# Antibody design against a DUF1653-like protein

This site asks an antibody to cover nonpolar patches while satisfying the acidic side chains and exposed backbone beside them. The target is a DUF1653-like domain-containing protein from Candidatus Uhrbacteria, and the binder is an antibody Fv. All structures and shifts in binding described here come from computation, not experiment.

Target sequence: MAPDLIQPGGTYQHYKGNVYKVIGVGKMEATQEDVVVYQGADHGSPIWVRSLAEFFSDVEWEGKTVPRYKFLSF

Starting antibody: VH: EVQLVESGGGLVKPGGSLRLSCAASGFTGSLIFMSWVRQTPEKRLEWVATIIWSRSNTYFPDSVQGRFTISRDNAKNSLYLQMNSLRAEDTAVYYCARSGLLGFVFNMDSWGQGTTVTVSS VL: DIVMTQTPLSLSVTPGQPASISCKSSQSLSAPKLNSLLNWYLQKPGQSPQLLIYLASKRFSGVPDRFSGSGSGTDFTLKISRVEAEDVGVYYCLQRLQPPYTFGGGTKVEIK

In silico complex, binder last:
Amino acid sequence: MAPDLIQPGGTYQHYKGNVYKVIGVGKMEATQEDVVVYQGADHGSPIWVRSLAEFFSDVEWEGKTVPRYKFLSF
Amino acid sequence: EVQLVESGGGLVKPGGSLRLSCAASGFTGSLIFMSWVRQTPEKRLEWVATIIWSRSNTYFPDSVQGRFTISRDNAKNSLYLQMNSLRAEDTAVYYCARSGLLGFVFNMDSWGQGTTVTVSS
Amino acid sequence: DIVMTQTPLSLSVTPGQPASISCKSSQSLSAPKLNSLLNWYLQKPGQSPQLLIYLASKRFSGVPDRFSGSGSGTDFTLKISRVEAEDVGVYYCLQRLQPPYTFGGGTKVEIK
Repeated sequence: MAPDLIQPGGTYQHYKGNVYKVIGVGKMEATQEDVVVYQGADHGSPIWVRSLAEFFSDVEWEGKTVPRYKFLSF
Repeated sequence: EVQLVESGGGLVKPGGSLRLSCAASGFTGSLIFMSWVRQTPEKRLEWVATIIWSRSNTYFPDSVQGRFTISRDNAKNSLYLQMNSLRAEDTAVYYCARSGLLGFVFNMDSWGQGTTVTVSS
Repeated sequence: DIVMTQTPLSLSVTPGQPASISCKSSQSLSAPKLNSLLNWYLQKPGQSPQLLIYLASKRFSGVPDRFSGSGSGTDFTLKISRVEAEDVGVYYCLQRLQPPYTFGGGTKVEIK
């Protein structure tokens, strides 16, 4: 699957281990910033919003540079 | 307004190296995926490289894998293509492209003017 | 690799008449919950390619409505309802479903 594809229903793993499903993408009205809307797999998890730039960013974790979110599956 | 300006093209002998640059301007918060695409003398378009700007991940087709590297300089808002072990078939106009989010997909929606690379004895 | 085949190789059109360009892929370009991942580009003489259509059928910003894309799976068509002088150039389809991203061979459109 293309690395520059983000789709509703796609499942991503945060670098700390939690798994999230993408609900969609959108724009923050005030700033026009592109955002990802997603939700954790746990029952009752809130709907989260994060900028696309940050969603696709790397982080330093346990001495390594890793993706903040890693695509798993649909 | 979005602008991409390539430079660094020229004439080089087979086996040689060349570094291409792409200066991006007018982009804020949307330079997540950047690519190089080349156009051969026969006018075929070939994807060459992609980098995730906010992540250091890079992607290449088999034809250039191991010979080309792609990098960026955030302070200069610049993208680079290092081409080593050049071959005659690498002769092309090299375009820098930015992918913008259109629907749920990033698409190469801004292209520079291109820089010409000629590999010949 | 996904092979993209364009037909015809060239097309000579009387101004104001329609034009149709075919693009066929060697495997399906469908993705879950999305239109097919097929783009159309135009390269006008002396210029770099410009995006016309994405997701098989959606017009990029600023593209006139005389351009339309259709098709799904492996068979795609770009139509120009009334060709104008500014539409001259080479049209390319691109699959972006998976690396290596691959273009069709191009269709040259000229005005008679």

Numbering runs sequentially along each chain. At the start, heavy-chain CDR-H3 hydrogen-bonds to the backbone of target Asp4 and Ile6, CDR-H1 rests on target Leu52, Ala53 and Phe56, and light-chain CDR-L3 engages the Asp4 side chain. Each mutant is compared with its parent, the best design so far.

1. Glutamine in place of heavy-chain Asn57 is predicted to be advantageous. The CDR-H2 asparagine only grazes target Asp58, and the longer amide finds no stable partner, so the contacts do not explain the gain. This mutant becomes the parent.

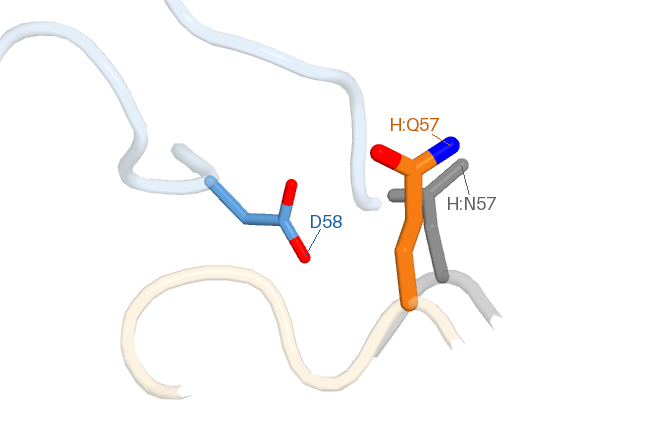
Glutamine in place of heavy-chain Asn57 near target Asp58, with the old side chain gray, the new one orange and target residues blue. Dashes in these pictures mark polar contacts in a single prediction; the text goes by what most predictions agree on, which may be fewer bonds.

2. With glutamine in place of light-chain Leu97, predicted affinity is lower. The CDR-L3 leucine merely brushes target Ala2, yet the mutant cannot be placed reliably on the target. The leucine, which stays, may support the shape of its loop.

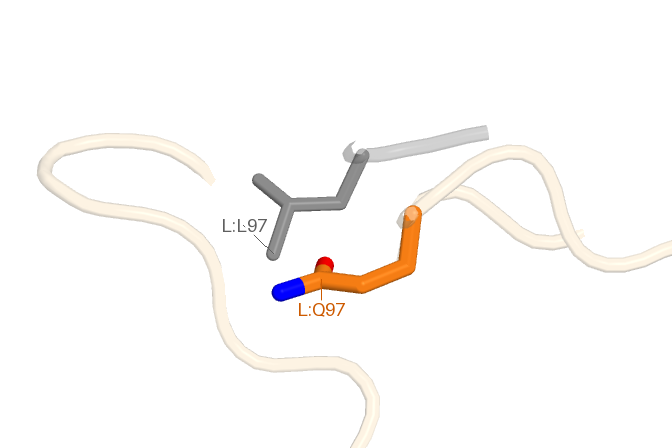
Glutamine in place of light-chain Leu97, with no target residue near enough to draw.

3. Glycine in place of heavy-chain Phe106 is expected to hurt. This CDR-H3 residue makes a backbone hydrogen bond to target Asp4 and lies against Asp4, Ile6 and Phe56. The mutant has no dependable modelled position, plausibly because glycine empties that space and loosens the loop. Phe106 stays.

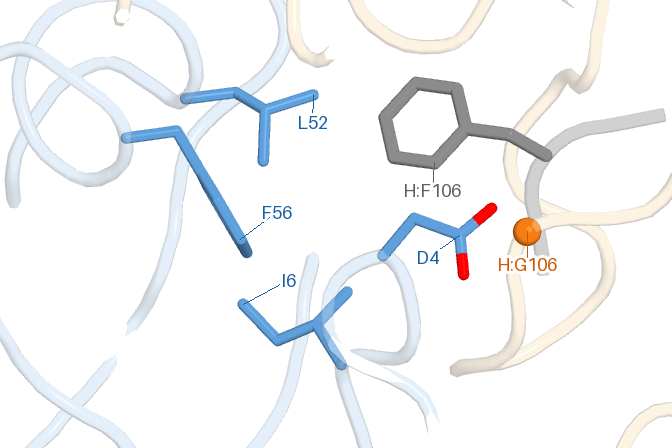
Glycine in place of heavy-chain Phe106, with target Asp4, Ile6, Leu52 and Phe56.

4. Methionine in place of heavy-chain Trp53, together with tyrosine in place of heavy-chain Phe104, comes out ahead in the prediction. Neither residue at 53 holds a lasting contact. Tyrosine keeps phenylalanine's backbone bond to target Ile6 and its seat on Ile6, Pro8, Gly24 and Val25. Elsewhere, heavy-chain Thr28 reaches target Gln32, and heavy-chain Ser30 hydrogen-bonds to target Glu33. Neither change can be credited alone, and both carry forward.

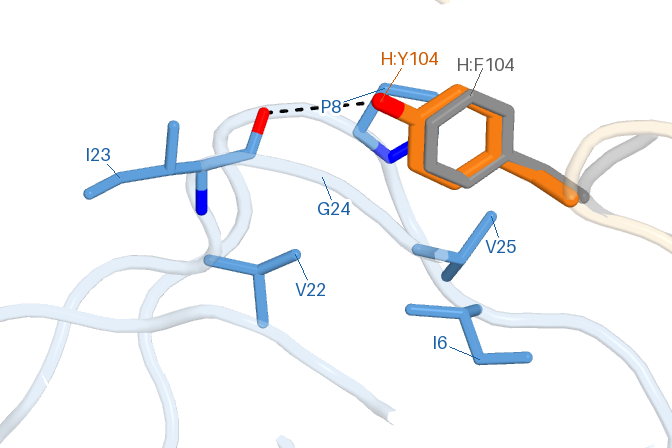
Tyrosine in place of heavy-chain Phe104, with target Ile6, Pro8, Gly24 and Val25.

5. Predicted binding is stronger with phenylalanine in place of heavy-chain Ser54. The serine touches target Ser57 and hydrogen-bonds to the Ala53 backbone. Phenylalanine gives up that bond but covers both residues and adds a backbone bond to target Asp58, while heavy-chain Arg55 gains one to the target Tyr69 backbone. The added nonpolar coverage probably outweighs the lost hydroxyl. This is the new parent.

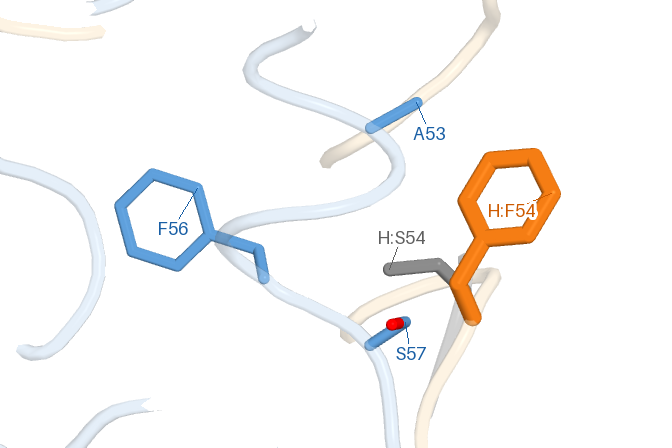
Phenylalanine in place of heavy-chain Ser54, with target Ala53, Phe56 and Ser57.

6. Proline in place of heavy-chain Ile32 and phenylalanine in place of light-chain Arg96 are together predicted to be very damaging. Ile32 sits on target Leu52, Ala53 and Phe56, and Arg96 forms a salt bridge with target Asp4. No trustworthy complex emerges. Either a distorted CDR-H1 or an aspartate without its counter-charge could be responsible, and both changes are dropped.

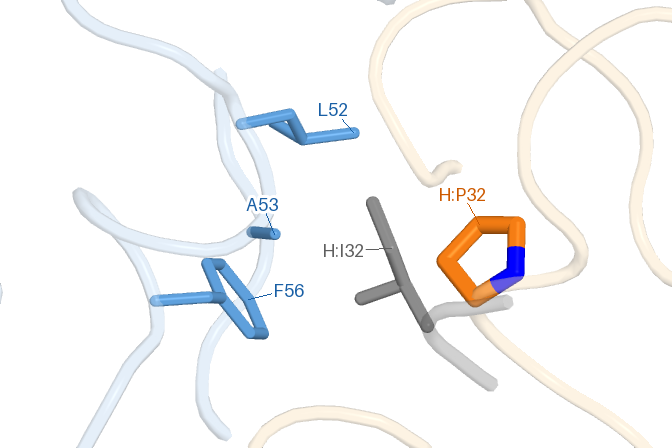
Proline in place of heavy-chain Ile32, with target Leu52, Ala53 and Phe56.

7. Tyrosine in place of heavy-chain Gly29, with leucine in place of light-chain Gln98, comes out far behind in the prediction. The glycine skims target Thr31, Gln32 and Glu33, and the glutamine skims target Met1 and Ala2. The mutant's placement is uncertain. A ring may crowd CDR-H1, but such light contacts do not settle the cause. The parent stands.

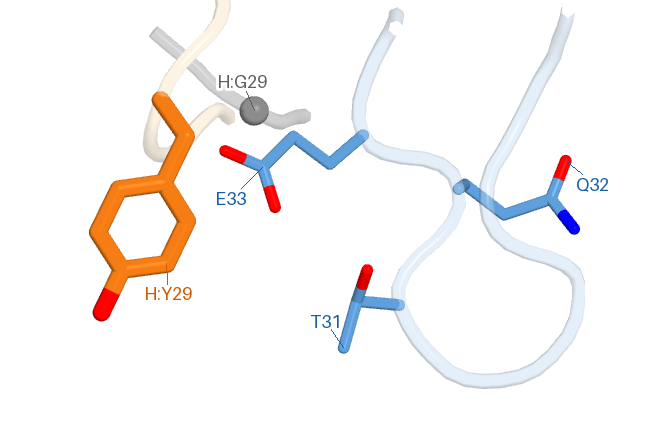
Tyrosine in place of heavy-chain Gly29, with target Thr31, Gln32 and Glu33.

8. Predicted affinity is much lower with glycine in place of heavy-chain Phe54. The backbone bond to target Asp58 survives, but coverage of Ala53 and Ser57 disappears, as do contacts from heavy-chain Ser30 to target Glu33 and heavy-chain Ile32 to target Phe56. Since phenylalanine beats both serine and glycine, its bulk appears to matter, and it stays.

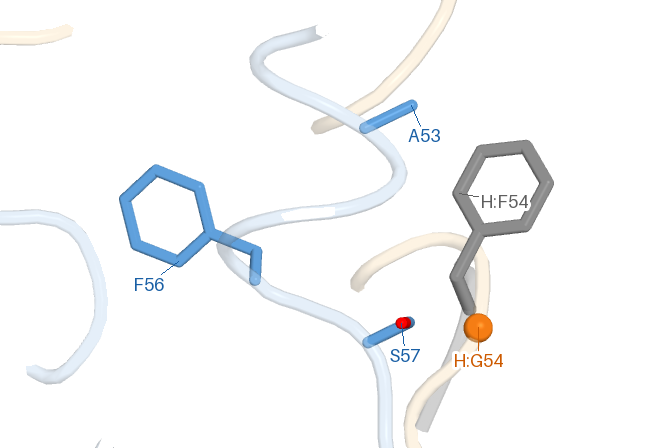
Glycine in place of heavy-chain Phe54, with target Ala53, Phe56 and Ser57.

9. Tyrosine in place of heavy-chain Ser56, plus leucine in place of heavy-chain Phe106, is expected to hurt greatly. Both positions keep their backbone bonds, to target Asp58 and Asp4 respectively. Leucine still touches Asp4 but exchanges target Ile6 and Leu52 for Phe56. It may fill the space less well than a ring, though the tyrosine could equally be responsible. Neither is kept.

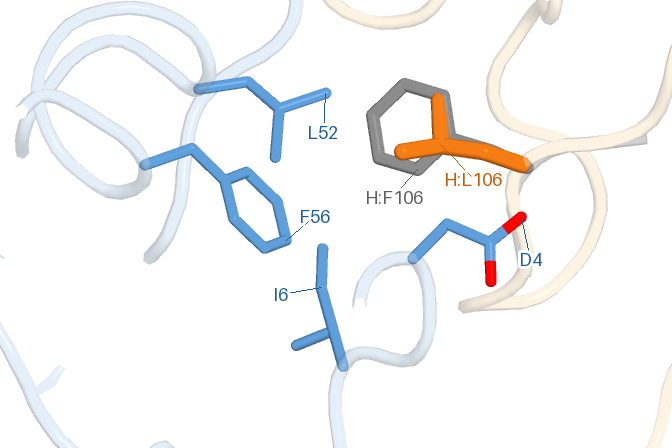
Leucine in place of heavy-chain Phe106, with target Asp4, Ile6, Leu52 and Phe56.

10. Lysine in place of light-chain Arg96 is expected to help. The salt bridge to target Asp4 persists, light-chain Tyr101 settles against that aspartate, and light-chain Pro32 gains a backbone hydrogen bond to target Gln7. The slimmer cation may let its neighbours fit more closely. This mutant takes over as parent.

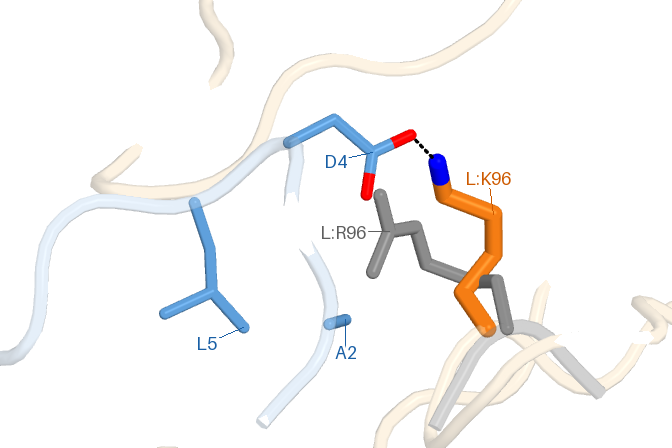
Lysine in place of light-chain Arg96, with target Ala2, Asp4 and Leu5.

11. Predicted binding is weaker with glutamine in place of heavy-chain Arg55 and histidine in place of light-chain Lys33. Arginine forms a salt bridge with target Asp58 and hydrogen-bonds to the backbone of target Phe55, Phe56, Ser57 and Tyr69. Glutamine still touches Phe56 through Asp58 but makes none of these bonds. Histidine retains lysine's contact with target Pro8 and adds Phe74. The lost arginine network is the likelier cause, though it is not isolated. Both changes are discarded.

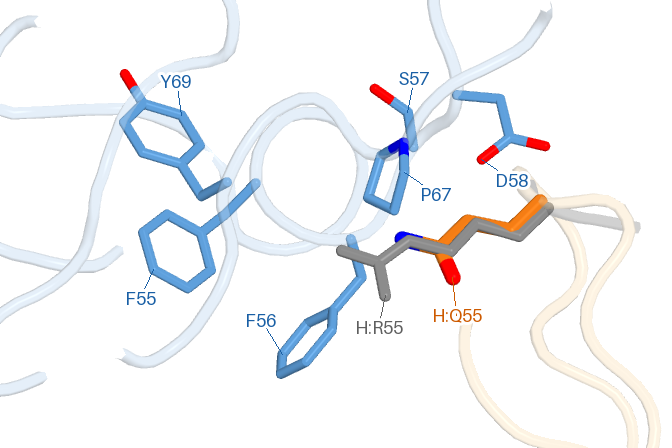
Glutamine in place of heavy-chain Arg55, with target Phe55, Phe56, Ser57, Asp58, Pro67 and Tyr69.

12. Serine in place of heavy-chain Leu101, combined with isoleucine in place of heavy-chain Tyr104, is predicted to be severely damaging. Both original residues cover target Val25, with the leucine also meeting Asp34. The mutant has no reliable binding position, perhaps because CDR-H3 loses too much nonpolar surface. The parent is unchanged.

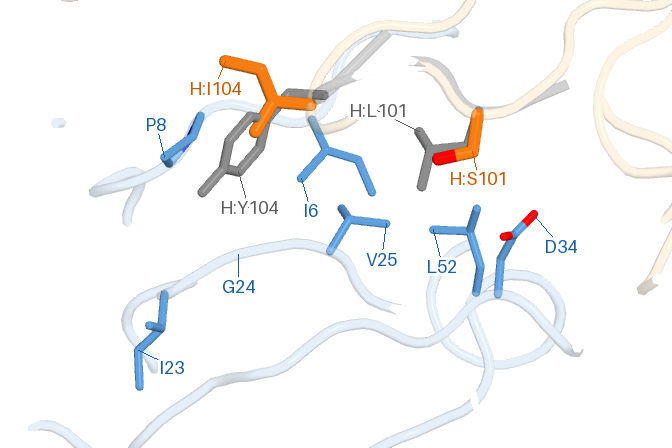
Isoleucine in place of heavy-chain Tyr104 and serine in place of heavy-chain Leu101, with target Ile6, Pro8, Gly24, Val25 and Asp34.

13. With isoleucine in place of heavy-chain Phe33, predicted affinity is far lower. The ring spans target Pro3, Asp4 and Phe56, whereas isoleucine reaches only Asp4. Heavy-chain Arg55 also loses bonds to the target Phe55 and Ser57 backbone. A broad ring seems necessary to bridge these two stretches of the target, so Phe33 remains.

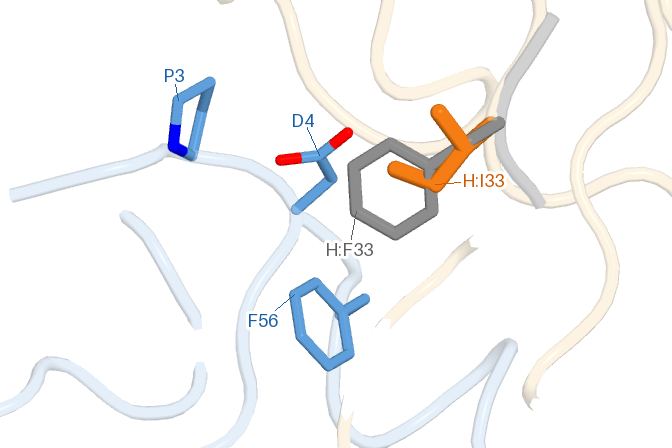
Isoleucine in place of heavy-chain Phe33, with target Pro3, Asp4 and Phe56.

14. Lysine in place of heavy-chain Phe33 and histidine in place of heavy-chain Leu101 come out well behind in the prediction. The complex cannot be modelled with confidence. Polar groups replace the nonpolar ones facing target Pro3, Phe56 and Val25, where shedding water is presumably costly. Their separate effects are unknown, and neither is kept.

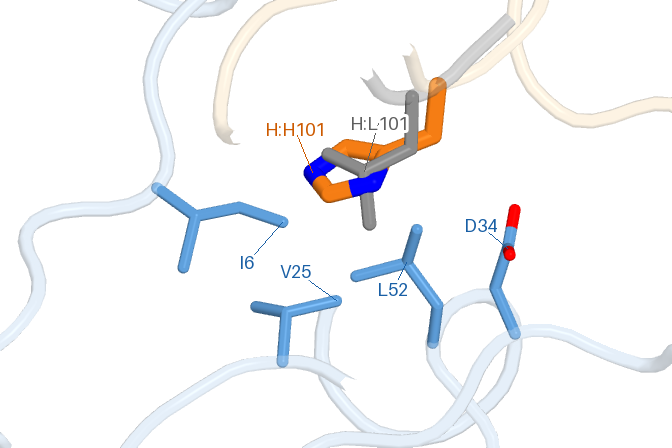
Histidine in place of heavy-chain Leu101, with target Ile6, Val25, Asp34 and Leu52.

15. Isoleucine in place of heavy-chain Tyr104, by itself, gives much weaker predicted binding. The backbone bond to target Ile6 holds, but of the packing against Ile6, Pro8, Gly24 and Val25, only Pro8 remains. A flat ring probably lies over the glycine better than a branched chain can. This change could suffice to explain mutant 12, and Tyr104 stays.

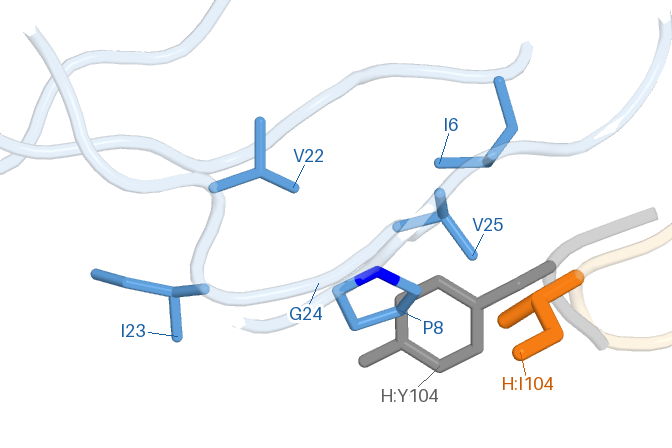
Isoleucine in place of heavy-chain Tyr104, with target Ile6, Pro8, Gly24 and Val25.

16. Proline in place of heavy-chain Arg55 is expected to hurt badly. No credible complex results. Like glutamine, proline cannot supply the charge facing target Asp58, and it also lacks hydrogen-bond donors and may bend CDR-H2. Arg55 is retained.

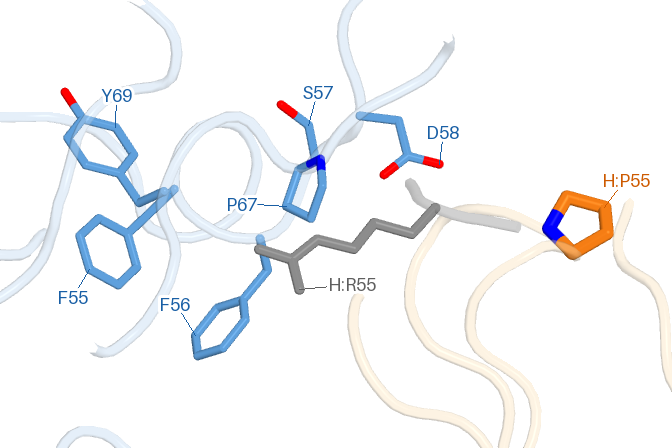
Proline in place of heavy-chain Arg55, overlaid on the parent's pose, with target Phe55, Phe56, Ser57, Asp58, Pro67 and Tyr69.

17. Valine in place of heavy-chain Tyr104 is predicted to be highly damaging. It keeps the backbone bond to target Ile6 and touches Ile6 and Pro8 but, like isoleucine, misses Gly24 and Val25. This again suggests that the position needs a ring's reach. The parent stands.

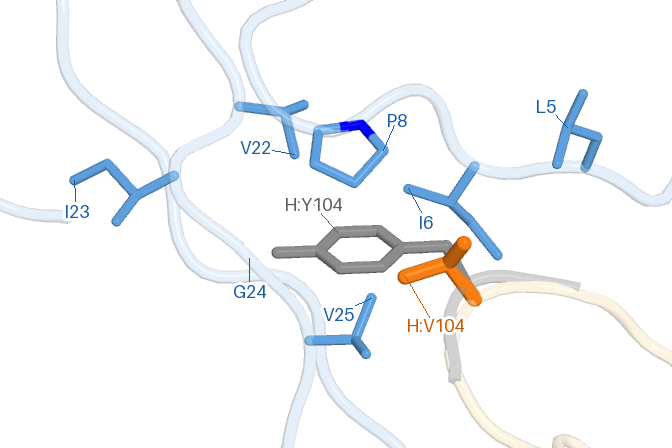
Valine in place of heavy-chain Tyr104, with target Ile6, Pro8, Gly24 and Val25.

The best design overall is mutant 10, carrying heavy-chain Met53, Phe54, Gln57 and Tyr104 with light-chain Lys96. Its interface is modelled confidently, and it comes out far ahead of the start in the prediction.

Final antibody: VH: EVQLVESGGGLVKPGGSLRLSCAASGFTGSLIFMSWVRQTPEKRLEWVATIIMFRSQTYFPDSVQGRFTISRDNAKNSLYLQMNSLRAEDTAVYYCARSGLLGYVFNMDSWGQGTTVTVSS VL: DIVMTQTPLSLSVTPGQPASISCKSSQSLSAPKLNSLLNWYLQKPGQSPQLLIYLASKRFSGVPDRFSGSGSGTDFTLKISRVEAEDVGVYYCLQKLQPPYTFGGGTKVEIK

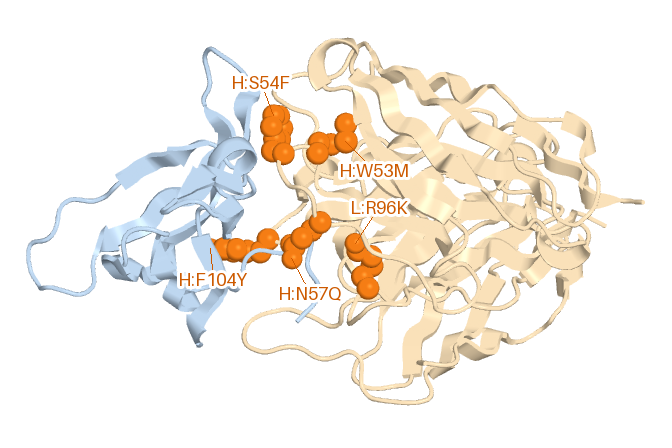
The final complex, with the target pale blue, the antibody pale orange and side chains that differ from the start as orange spheres.

The predictions favor aromatic rings at heavy-chain 33, between target Pro3 and Phe56; at heavy-chain 54, over target Ala53 and Ser57; and at heavy-chain 104, across target Ile6, Pro8, Gly24 and Val25. They also favor keeping heavy-chain Phe106 beside target Asp4, Leu52 and Phe56. Nonpolar heavy-chain Ile32 and Leu101 look worth preserving, though each is changed only as part of a pair.

They favor a cation at two target aspartates: lysine at light-chain 96 for Asp4, and arginine at heavy-chain 55 for Asp58 and the surrounding backbone. They argue against shrinking the rings, putting proline at heavy-chain 55, or assuming that a residue with little contact, such as light-chain Leu97, is free to change. Backbone hydrogen bonds survive in several mutants with much weaker predicted binding, so this target appears to need side-chain coverage as well.